Antibody Design Against an HTH cro/C1-Type Domain

A tyrosine near the end of a helix is the landmark of this site on the target, an HTH cro/C1-type domain-containing protein. Structures and outcomes here all come from computation, and no affinity has been measured.

Target: MKNRVKEFRIEYGITQQELADKVSVSSRTIISLEKQKYNPSVLLAYKIASVFNLSIEETFIFDEDDK

Starting antibody Fv: VH: QVQLVQSGAEVKKPGSSVKVSCKASGGSADVNNIGWVRQAPGQGLEWVGSVGGPYGFANYARKFQGRVTITADKSSNIAYMELTSLRFEDTAVYYCARLSSLGPRQRGRYGYQWMDVWGQGTTVTVSS VL: QSALTQPPSASGSPGQSVTISCTGTYNDDDDDIIFSWYQQHAGKVPKLMIFEDNKRASGVPDRFSGSKSGNTASLTVSGLQAEDEADYYCSSFDDSTLHYVFGGGTKLTVL

In silico complex, binder last:
Amino acid sequence: MKNRVKEFRIEYGITQQELADKVSVSSRTIISLEKQKYNPSVLLAYKIASVFNLSIEETFIFDEDDK
Amino acid sequence: QVQLVQSGAEVKKPGSSVKVSCKASGGSADVNNIGWVRQAPGQGLEWVGSVGGPYGFANYARKFQGRVTITADKSSNIAYMELTSLRFEDTAVYYCARLSSLGPRQRGRYGYQWMDVWGQGTTVTVSS
Amino acid sequence: QSALTQPPSASGSPGQSVTISCTGTYNDDDDDIIFSWYQQHAGKVPKLMIFEDNKRASGVPDRFSGSKSGNTASLTVSGLQAEDEADYYCSSFDDSTLHYVFGGGTKLTVL
Repeated sequence: MKNRVKEFRIEYGITQQELADKVSVSSRTIISLEKQKYNPSVLLAYKIASVFNLSIEETFIFDEDDK
Repeated sequence: QVQLVQSGAEVKKPGSSVKVSCKASGGSADVNNIGWVRQAPGQGLEWVGSVGGPYGFANYARKFQGRVTITADKSSNIAYMELTSLRFEDTAVYYCARLSSLGPRQRGRYGYQWMDVWGQGTTVTVSS
Repeated sequence: QSALTQPPSASGSPGQSVTISCTGTYNDDDDDIIFSWYQQHAGKVPKLMIFEDNKRASGVPDRFSGSKSGNTASLTVSGLQAEDEADYYCSSFDDSTLHYVFGGGTKLTVL
């Protein structure tokens, strides 16, 4: 599962640490997620998308390999 | 056609504060993304901090953390930089600059920003 | 983050080419450093010359070119003219912290 978290975080204007704080995870979790090396739980994905006022599907990209 | 016009020169005493304004005008100018850069006499360029994004969040160089506040007033289209507890070493020309960014890139790279429009500079002199 | 290292000076004769280097460090997140270059004549405001490593800003002559190899950016000024005498600064943006950094600057002298 790929994601657009880095894009939206930068457009929103916050650091990786600030996003991590907002969704109650470590900054290393955000770093790994932005490197496409971490699949978040549904709850974490929802929390992150909610920071940007976006849906999960706007923030996280699903393809045939994820089905 | 975007222009950044800064407030005039200031002479300040040590321990006081200065607030420099930067007005954006022309075309589609706005203050959503403004960086502040200073240059001490005979020295190079030094990033002080920036305001960015639709909510006006600011980021500061570690050296200035706790002494600088950068804000943007979208209704007047003016950005501000306030530096407190002034020291002699704060004597410099202070520039505002518009931060330009790419939108989403085809290569998956985002949000790289550079300073494409510069204000004329505001000289701040800290002396007794 | 890390500093950007530039030579303090460079020089060339009219018509020659000069290359100014800028070397940064990066963290282990595999992201490339993206460089920009600024020109500043004595007593003047800085002017953006190169962005996104190798793209010229509007109005910049094509004798100014940028390139990058690894963490080292290069600004090449070909066909040197007297008006090219200025200070040149590289800069980068850290997208993790949203911080900017400038190199120490290079004074280009046209002999």

HC and LC mark the antibody's heavy and light chains, each numbered sequentially. At the start, CDR-H2 rests against that tyrosine, target Y12, while CDR-H3 reaches target E7 and CDR-L3 stretches from target K6 to Q16. Each step makes swaps in the template, the best design so far.

1. What does HC G52I do in CDR-H2? Predicted binding is greatly improved, and this becomes the template. The glycine hardly reaches target G13, whereas isoleucine packs against it, as HC F57 now does too. Target G13 has no side chain, so the larger hydrophobic group probably fills space over its backbone.

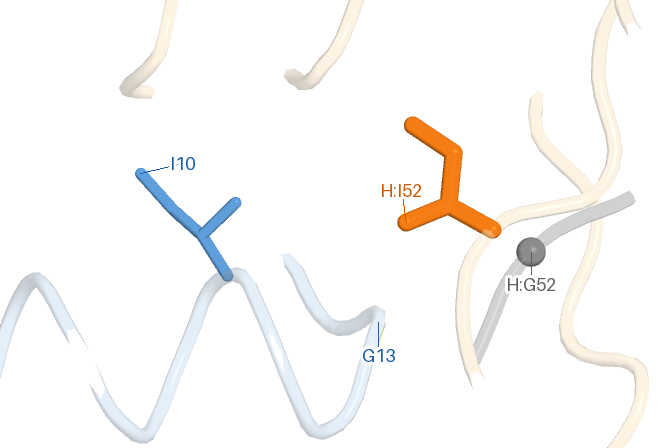
HC G52I beside target I10 and G13, with the old side chain in gray, the new in orange and target residues in blue. Each close-up shows one of several predicted models, with close polar atoms joined by dashes; the text follows the consensus of the predictions, so the two can differ.

2. How does LC D95N fare in CDR-L3? It is expected to be a much weaker binder. Asparagine keeps the hydrogen bond to target R9 through the backbone and packs against K6 and I10, but loses the salt bridge to K6. Since the side chains are similar in shape, charge is the likely difference.

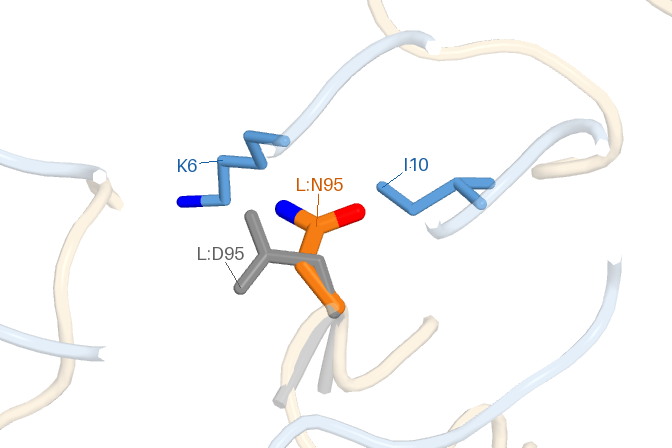
LC D95N with target K6 and I10.

3. What follows from HC Y55M, R105T and Y112R with LC S96Y? Predicted binding is sharply reduced. HC M55 still lies against target Y12, and the CDR-H3 swaps alter only faint contacts. In CDR-L3, tyrosine loses both the backbone and side-chain hydrogen bonds that serine makes with target Q16, a plausible cost that this combination cannot isolate.

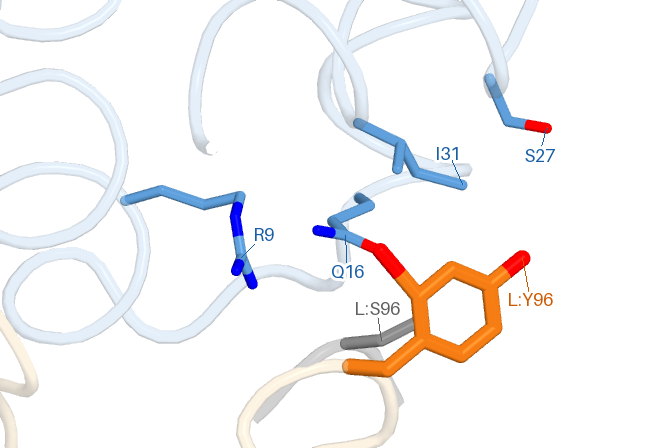
LC S96Y with target R9, Q16, S27 and I31.

4. What about HC Y110W, in CDR-H3, with LC S96T? The pair is expected to bind much more weakly. The larger ring packs on target E11 instead of E7. Threonine keeps the backbone pairing with target Q16 but, despite its hydroxyl, drops the other hydrogen bond. Either swap could be responsible.

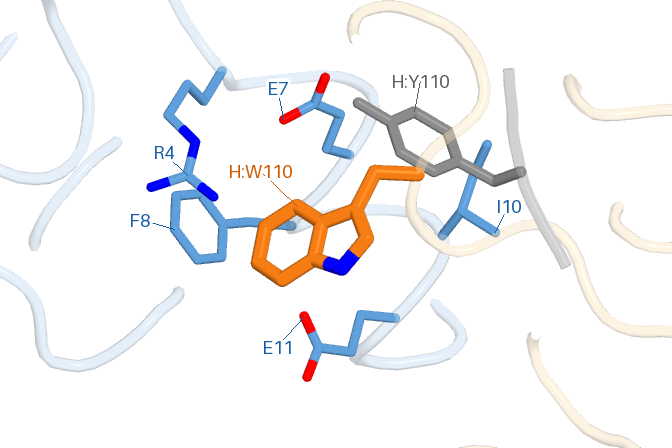
HC Y110W with target R4, E7, F8, I10 and E11.

5. What happens when HC F57N accompanies LC S96Y? Predicted binding is greatly reduced. In CDR-H2, asparagine trades ring packing on target Y12 for a hydrogen bond to its backbone. LC Y96 again lacks the hydrogen bonds to target Q16, and a new salt bridge from LC D30 to target K35 does not rescue the design.

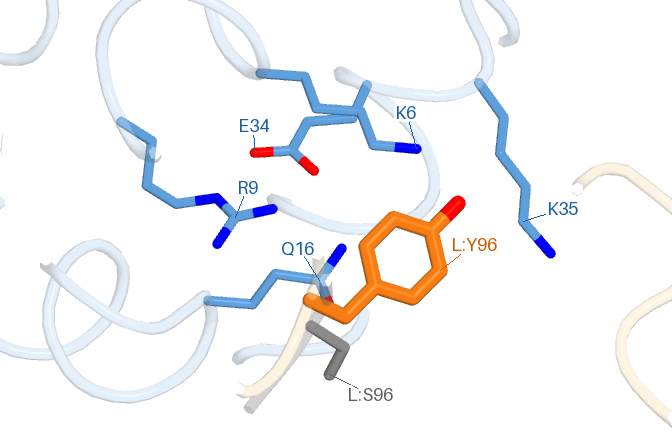
LC S96Y with target K6, R9, Q16, E34 and K35.

6. How do HC R107Q in CDR-H3 and LC D32E in CDR-L1 fare? The result is expected to be a stronger binder, and both swaps enter the template. Neither position touches the target steadily before or after, so their contacts do not explain the gain.

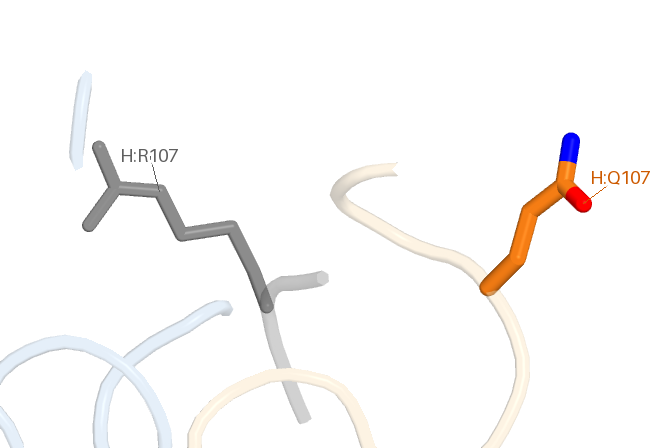
HC R107Q, with the old binder laid onto the new pose and no target residue near enough to draw.

7. What does HC Y55L do on its own? Predicted binding is reduced. Leucine still packs against target Y12, but nearby HC F57 loses its packing on Y12 and G13. A broad aromatic ring may support this part of CDR-H2 better than a branched chain.

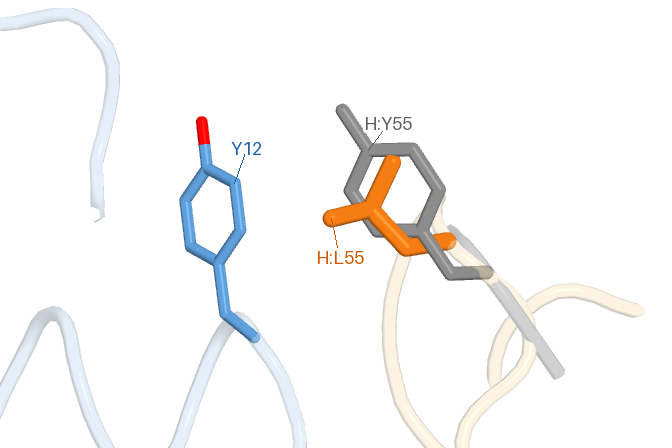
HC Y55L with target Y12.

8. What comes of HC F57L, R105H and Y112F with LC D31T? This is expected to be a weaker binder. Leucine only grazes target Y12, G13 and I14, where phenylalanine packs. HC R105 forms salt bridges with target E7 and E11 in the current template, and histidine replaces these with a hydrogen bond and packing at E7. The other swaps remove marginal contacts, and no single cause stands apart.

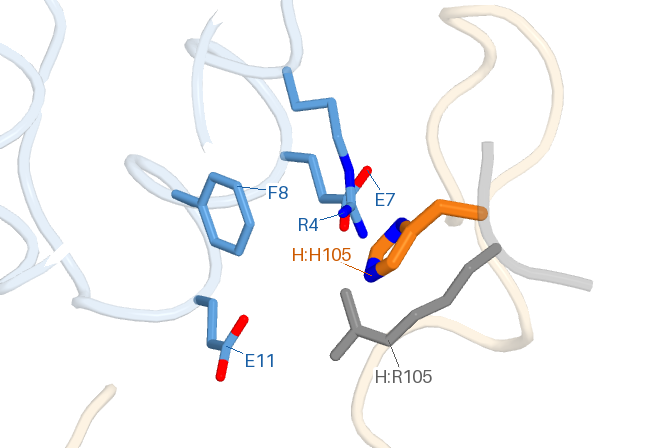
HC R105H with target R4, E7, F8 and E11.

9. What is the effect of HC R109Y and G111T in CDR-H3? Predicted binding is reduced. Tyrosine brushes target E7 where arginine brushes K6, and threonine, like glycine, only skims target I10. Such light contacts offer no clear explanation.

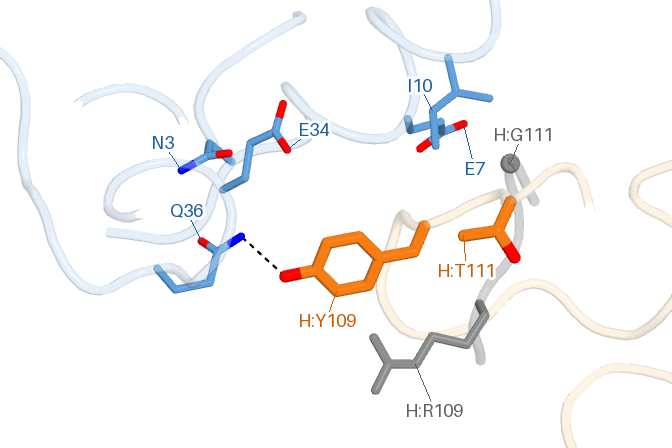
HC R109Y and G111T with target N3, E7, I10, E34 and Q36, the old binder laid onto the new pose.

10. How does LC F93I turn out in CDR-L3? A much weaker binder is expected. Phenylalanine packs against target I10, while isoleucine makes no lasting target contact, and HC F57 also slips from target Y12 and G13. Both side chains are hydrophobic, so the ring's reach and shape probably matter.

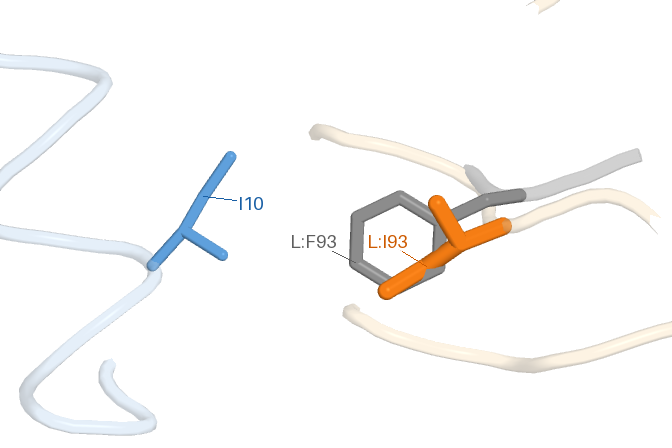
LC F93I with target I10.

11. What about HC N59S with LC D30N, S96N and L98I? Predicted binding is greatly reduced. In the template, LC S96 bonds to target Q16 and LC L98 covers target I10, G13 and I14, while the other positions are peripheral. The variant has no reliably modelled pose, so its contacts cannot be read.

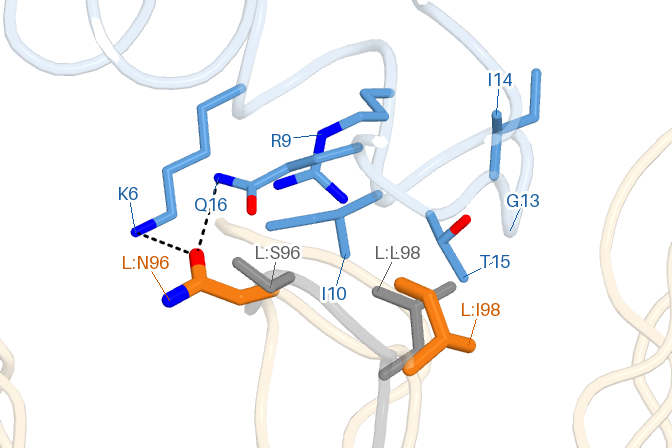
LC L98I and S96N with target K6, R9, I10, G13, I14, T15 and Q16.

12. What do HC Q106E and Q113A do in CDR-H3? The design is expected to be a weaker binder. HC Q106 packs against target R4, but glutamate makes no steady contact, so an opposite charge does not guarantee a salt bridge. Alanine also gives up a light touch on target I10 and E11.

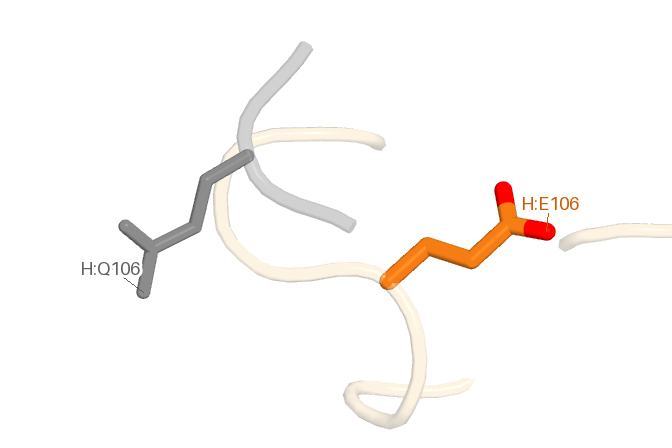
HC Q106E, with the old binder laid onto the new pose and no target residue near enough to draw.

13. Where do HC G53S and LC D95S lead? Predicted binding is sharply reduced. HC S53, in CDR-H2, gains a hydrogen bond to the backbone of target Y12. LC S95 offers target K6 a hydrogen bond in place of a salt bridge, though LC D31 now pairs with that lysine. The result fits step 2, but HC R105 also loses its bridge to target E7.

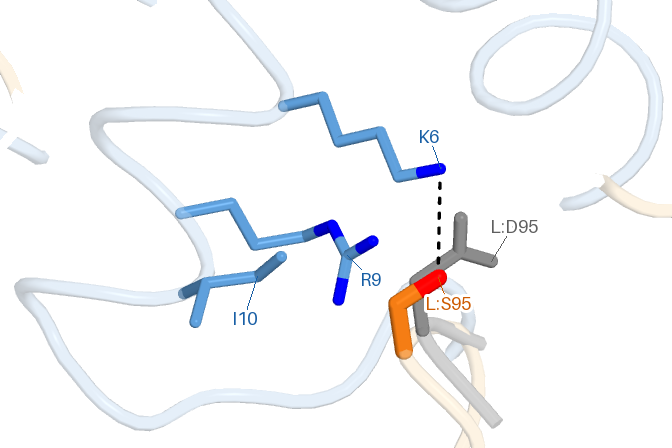
LC D95S with target K6, R9 and I10.

14. How do HC G53A, N59L, R105M and Y112F fare together? They are expected to give a much weaker binder. Methionine cannot supply the charge that HC R105 presents to target E7 and E11, and the other positions have only faint contacts in the template. No dependable pose emerges, leaving the cause uncertain.

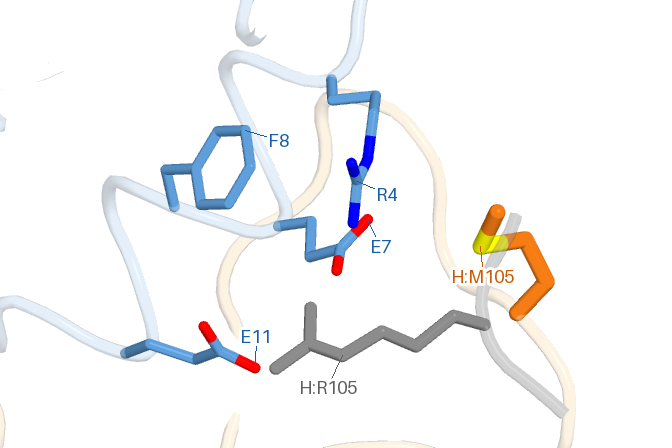
HC R105M with target R4, E7, F8 and E11, the variant laid onto the earlier design's pose.

15. What follows from HC P54L, R105K and G111D with LC D95W? Predicted binding is greatly reduced. HC L54 stays marginal, and lysine keeps the salt bridge to target E11 but not E7. HC D111 brings negative charge near target E11. Tryptophan packs on target K6 and I10 without a salt bridge, again suggesting that LC 95 needs its charge.

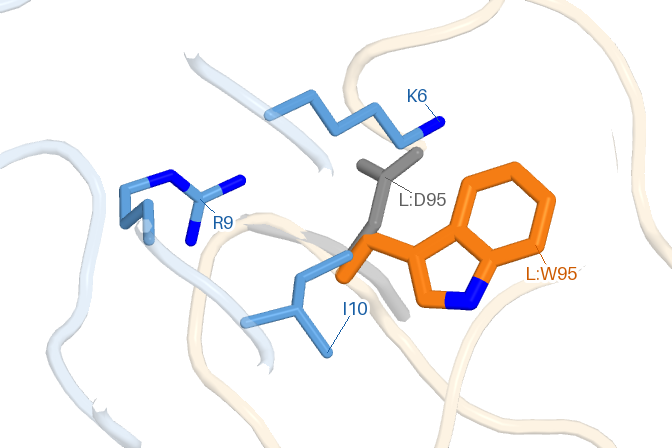
LC D95W with target K6, R9 and I10.

16. What is the effect of HC F57Y, G103I, G111A and Q113R? Predicted binding is improved, and all four join the template. Tyrosine gives up packing on target Y12 but keeps G13 and I14 and adds a hydrogen bond to K22. Alanine's methyl group packs against target E7 and I10, while HC I103 and R113 contribute little direct contact. HC Y110 gains a hydrogen bond to target E11, and HC Y112 settles on I10, although HC R105 loses its bridge to E7. No one swap can claim the gain.

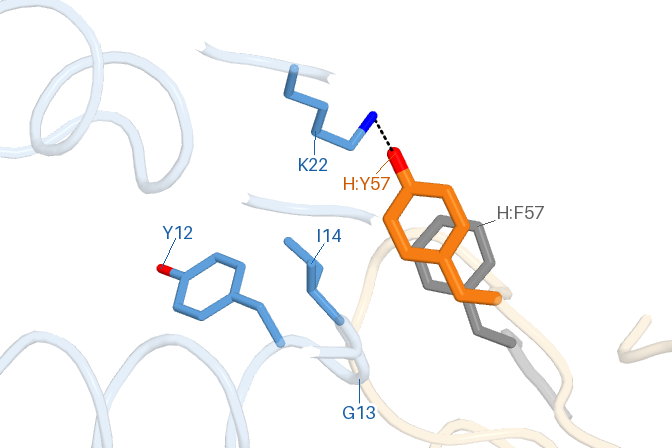
HC F57Y with target Y12, G13, I14 and K22.

17. What about HC I52N, A111P and Y112F with LC S96D? This is expected to be a far weaker binder. Asparagine loosens the packing on target G13 won in step 1. Proline and phenylalanine both meet target I10, but proline loses E7. Aspartate keeps the bonds to target Q16 yet lies near E34, where like charges may repel.

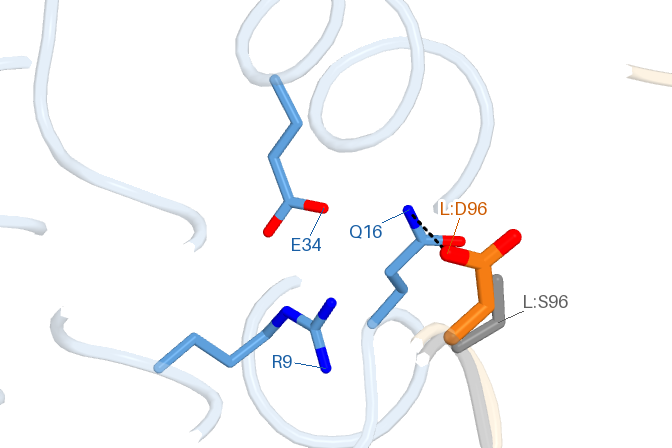
LC S96D with target R9, Q16 and E34.

18. What does LC Y100F do in CDR-L3? Predicted binding is greatly reduced. Neither residue contacts the target steadily, yet HC R105 and Y110 lose their polar bonds to target E11. The hydroxyl may help position CDR-H3, though direct contacts cannot establish this.

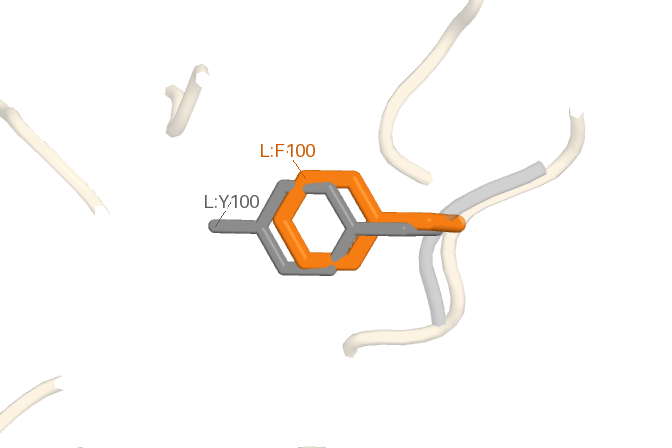
LC Y100F, with no target residue near enough to draw.

The best design is the template from step 16, expected to be a much stronger binder than the start, with a confidently modelled interface. It carries HC G52I, F57Y, G103I, R107Q, G111A and Q113R, plus LC D32E.

Final sequence: VH: QVQLVQSGAEVKKPGSSVKVSCKASGGSADVNNIGWVRQAPGQGLEWVGSVIGPYGYANYARKFQGRVTITADKSSNIAYMELTSLRFEDTAVYYCARLSSLIPRQQGRYAYRWMDVWGQGTTVTVSS VL: QSALTQPPSASGSPGQSVTISCTGTYNDDDDEIIFSWYQQHAGKVPKLMIFEDNKRASGVPDRFSGSKSGNTASLTVSGLQAEDEADYYCSSFDDSTLHYVFGGGTKLTVL

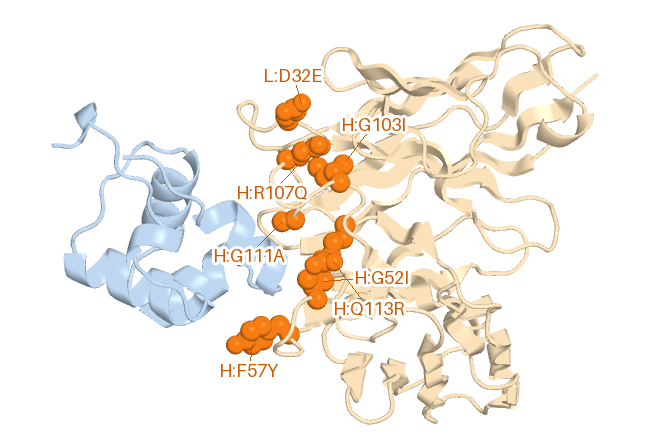
The final complex, target in pale blue and binder in pale orange, with side chains that differ from the start as orange spheres.

The predictions favor hydrophobic cover from target I10 to I14, bordered by polar partners. Single swaps give the firmest guidance: isoleucine at HC 52 over target G13, tyrosine at HC 55 against Y12, phenylalanine at LC 93 on I10, and a negative charge at LC 95 for K6. LC Y100 is also favored, despite lying off the contact surface.

Combined swaps point more tentatively to serine at LC 96 for target Q16, an aromatic at HC 57 over G13 and I14, a small side chain at HC 111, and HC R105 and Y110 facing E7 and E11. The predictions argue against neutralizing LC D95, replacing the contacting rings with aliphatic chains, and putting bulk or negative charge at LC 96.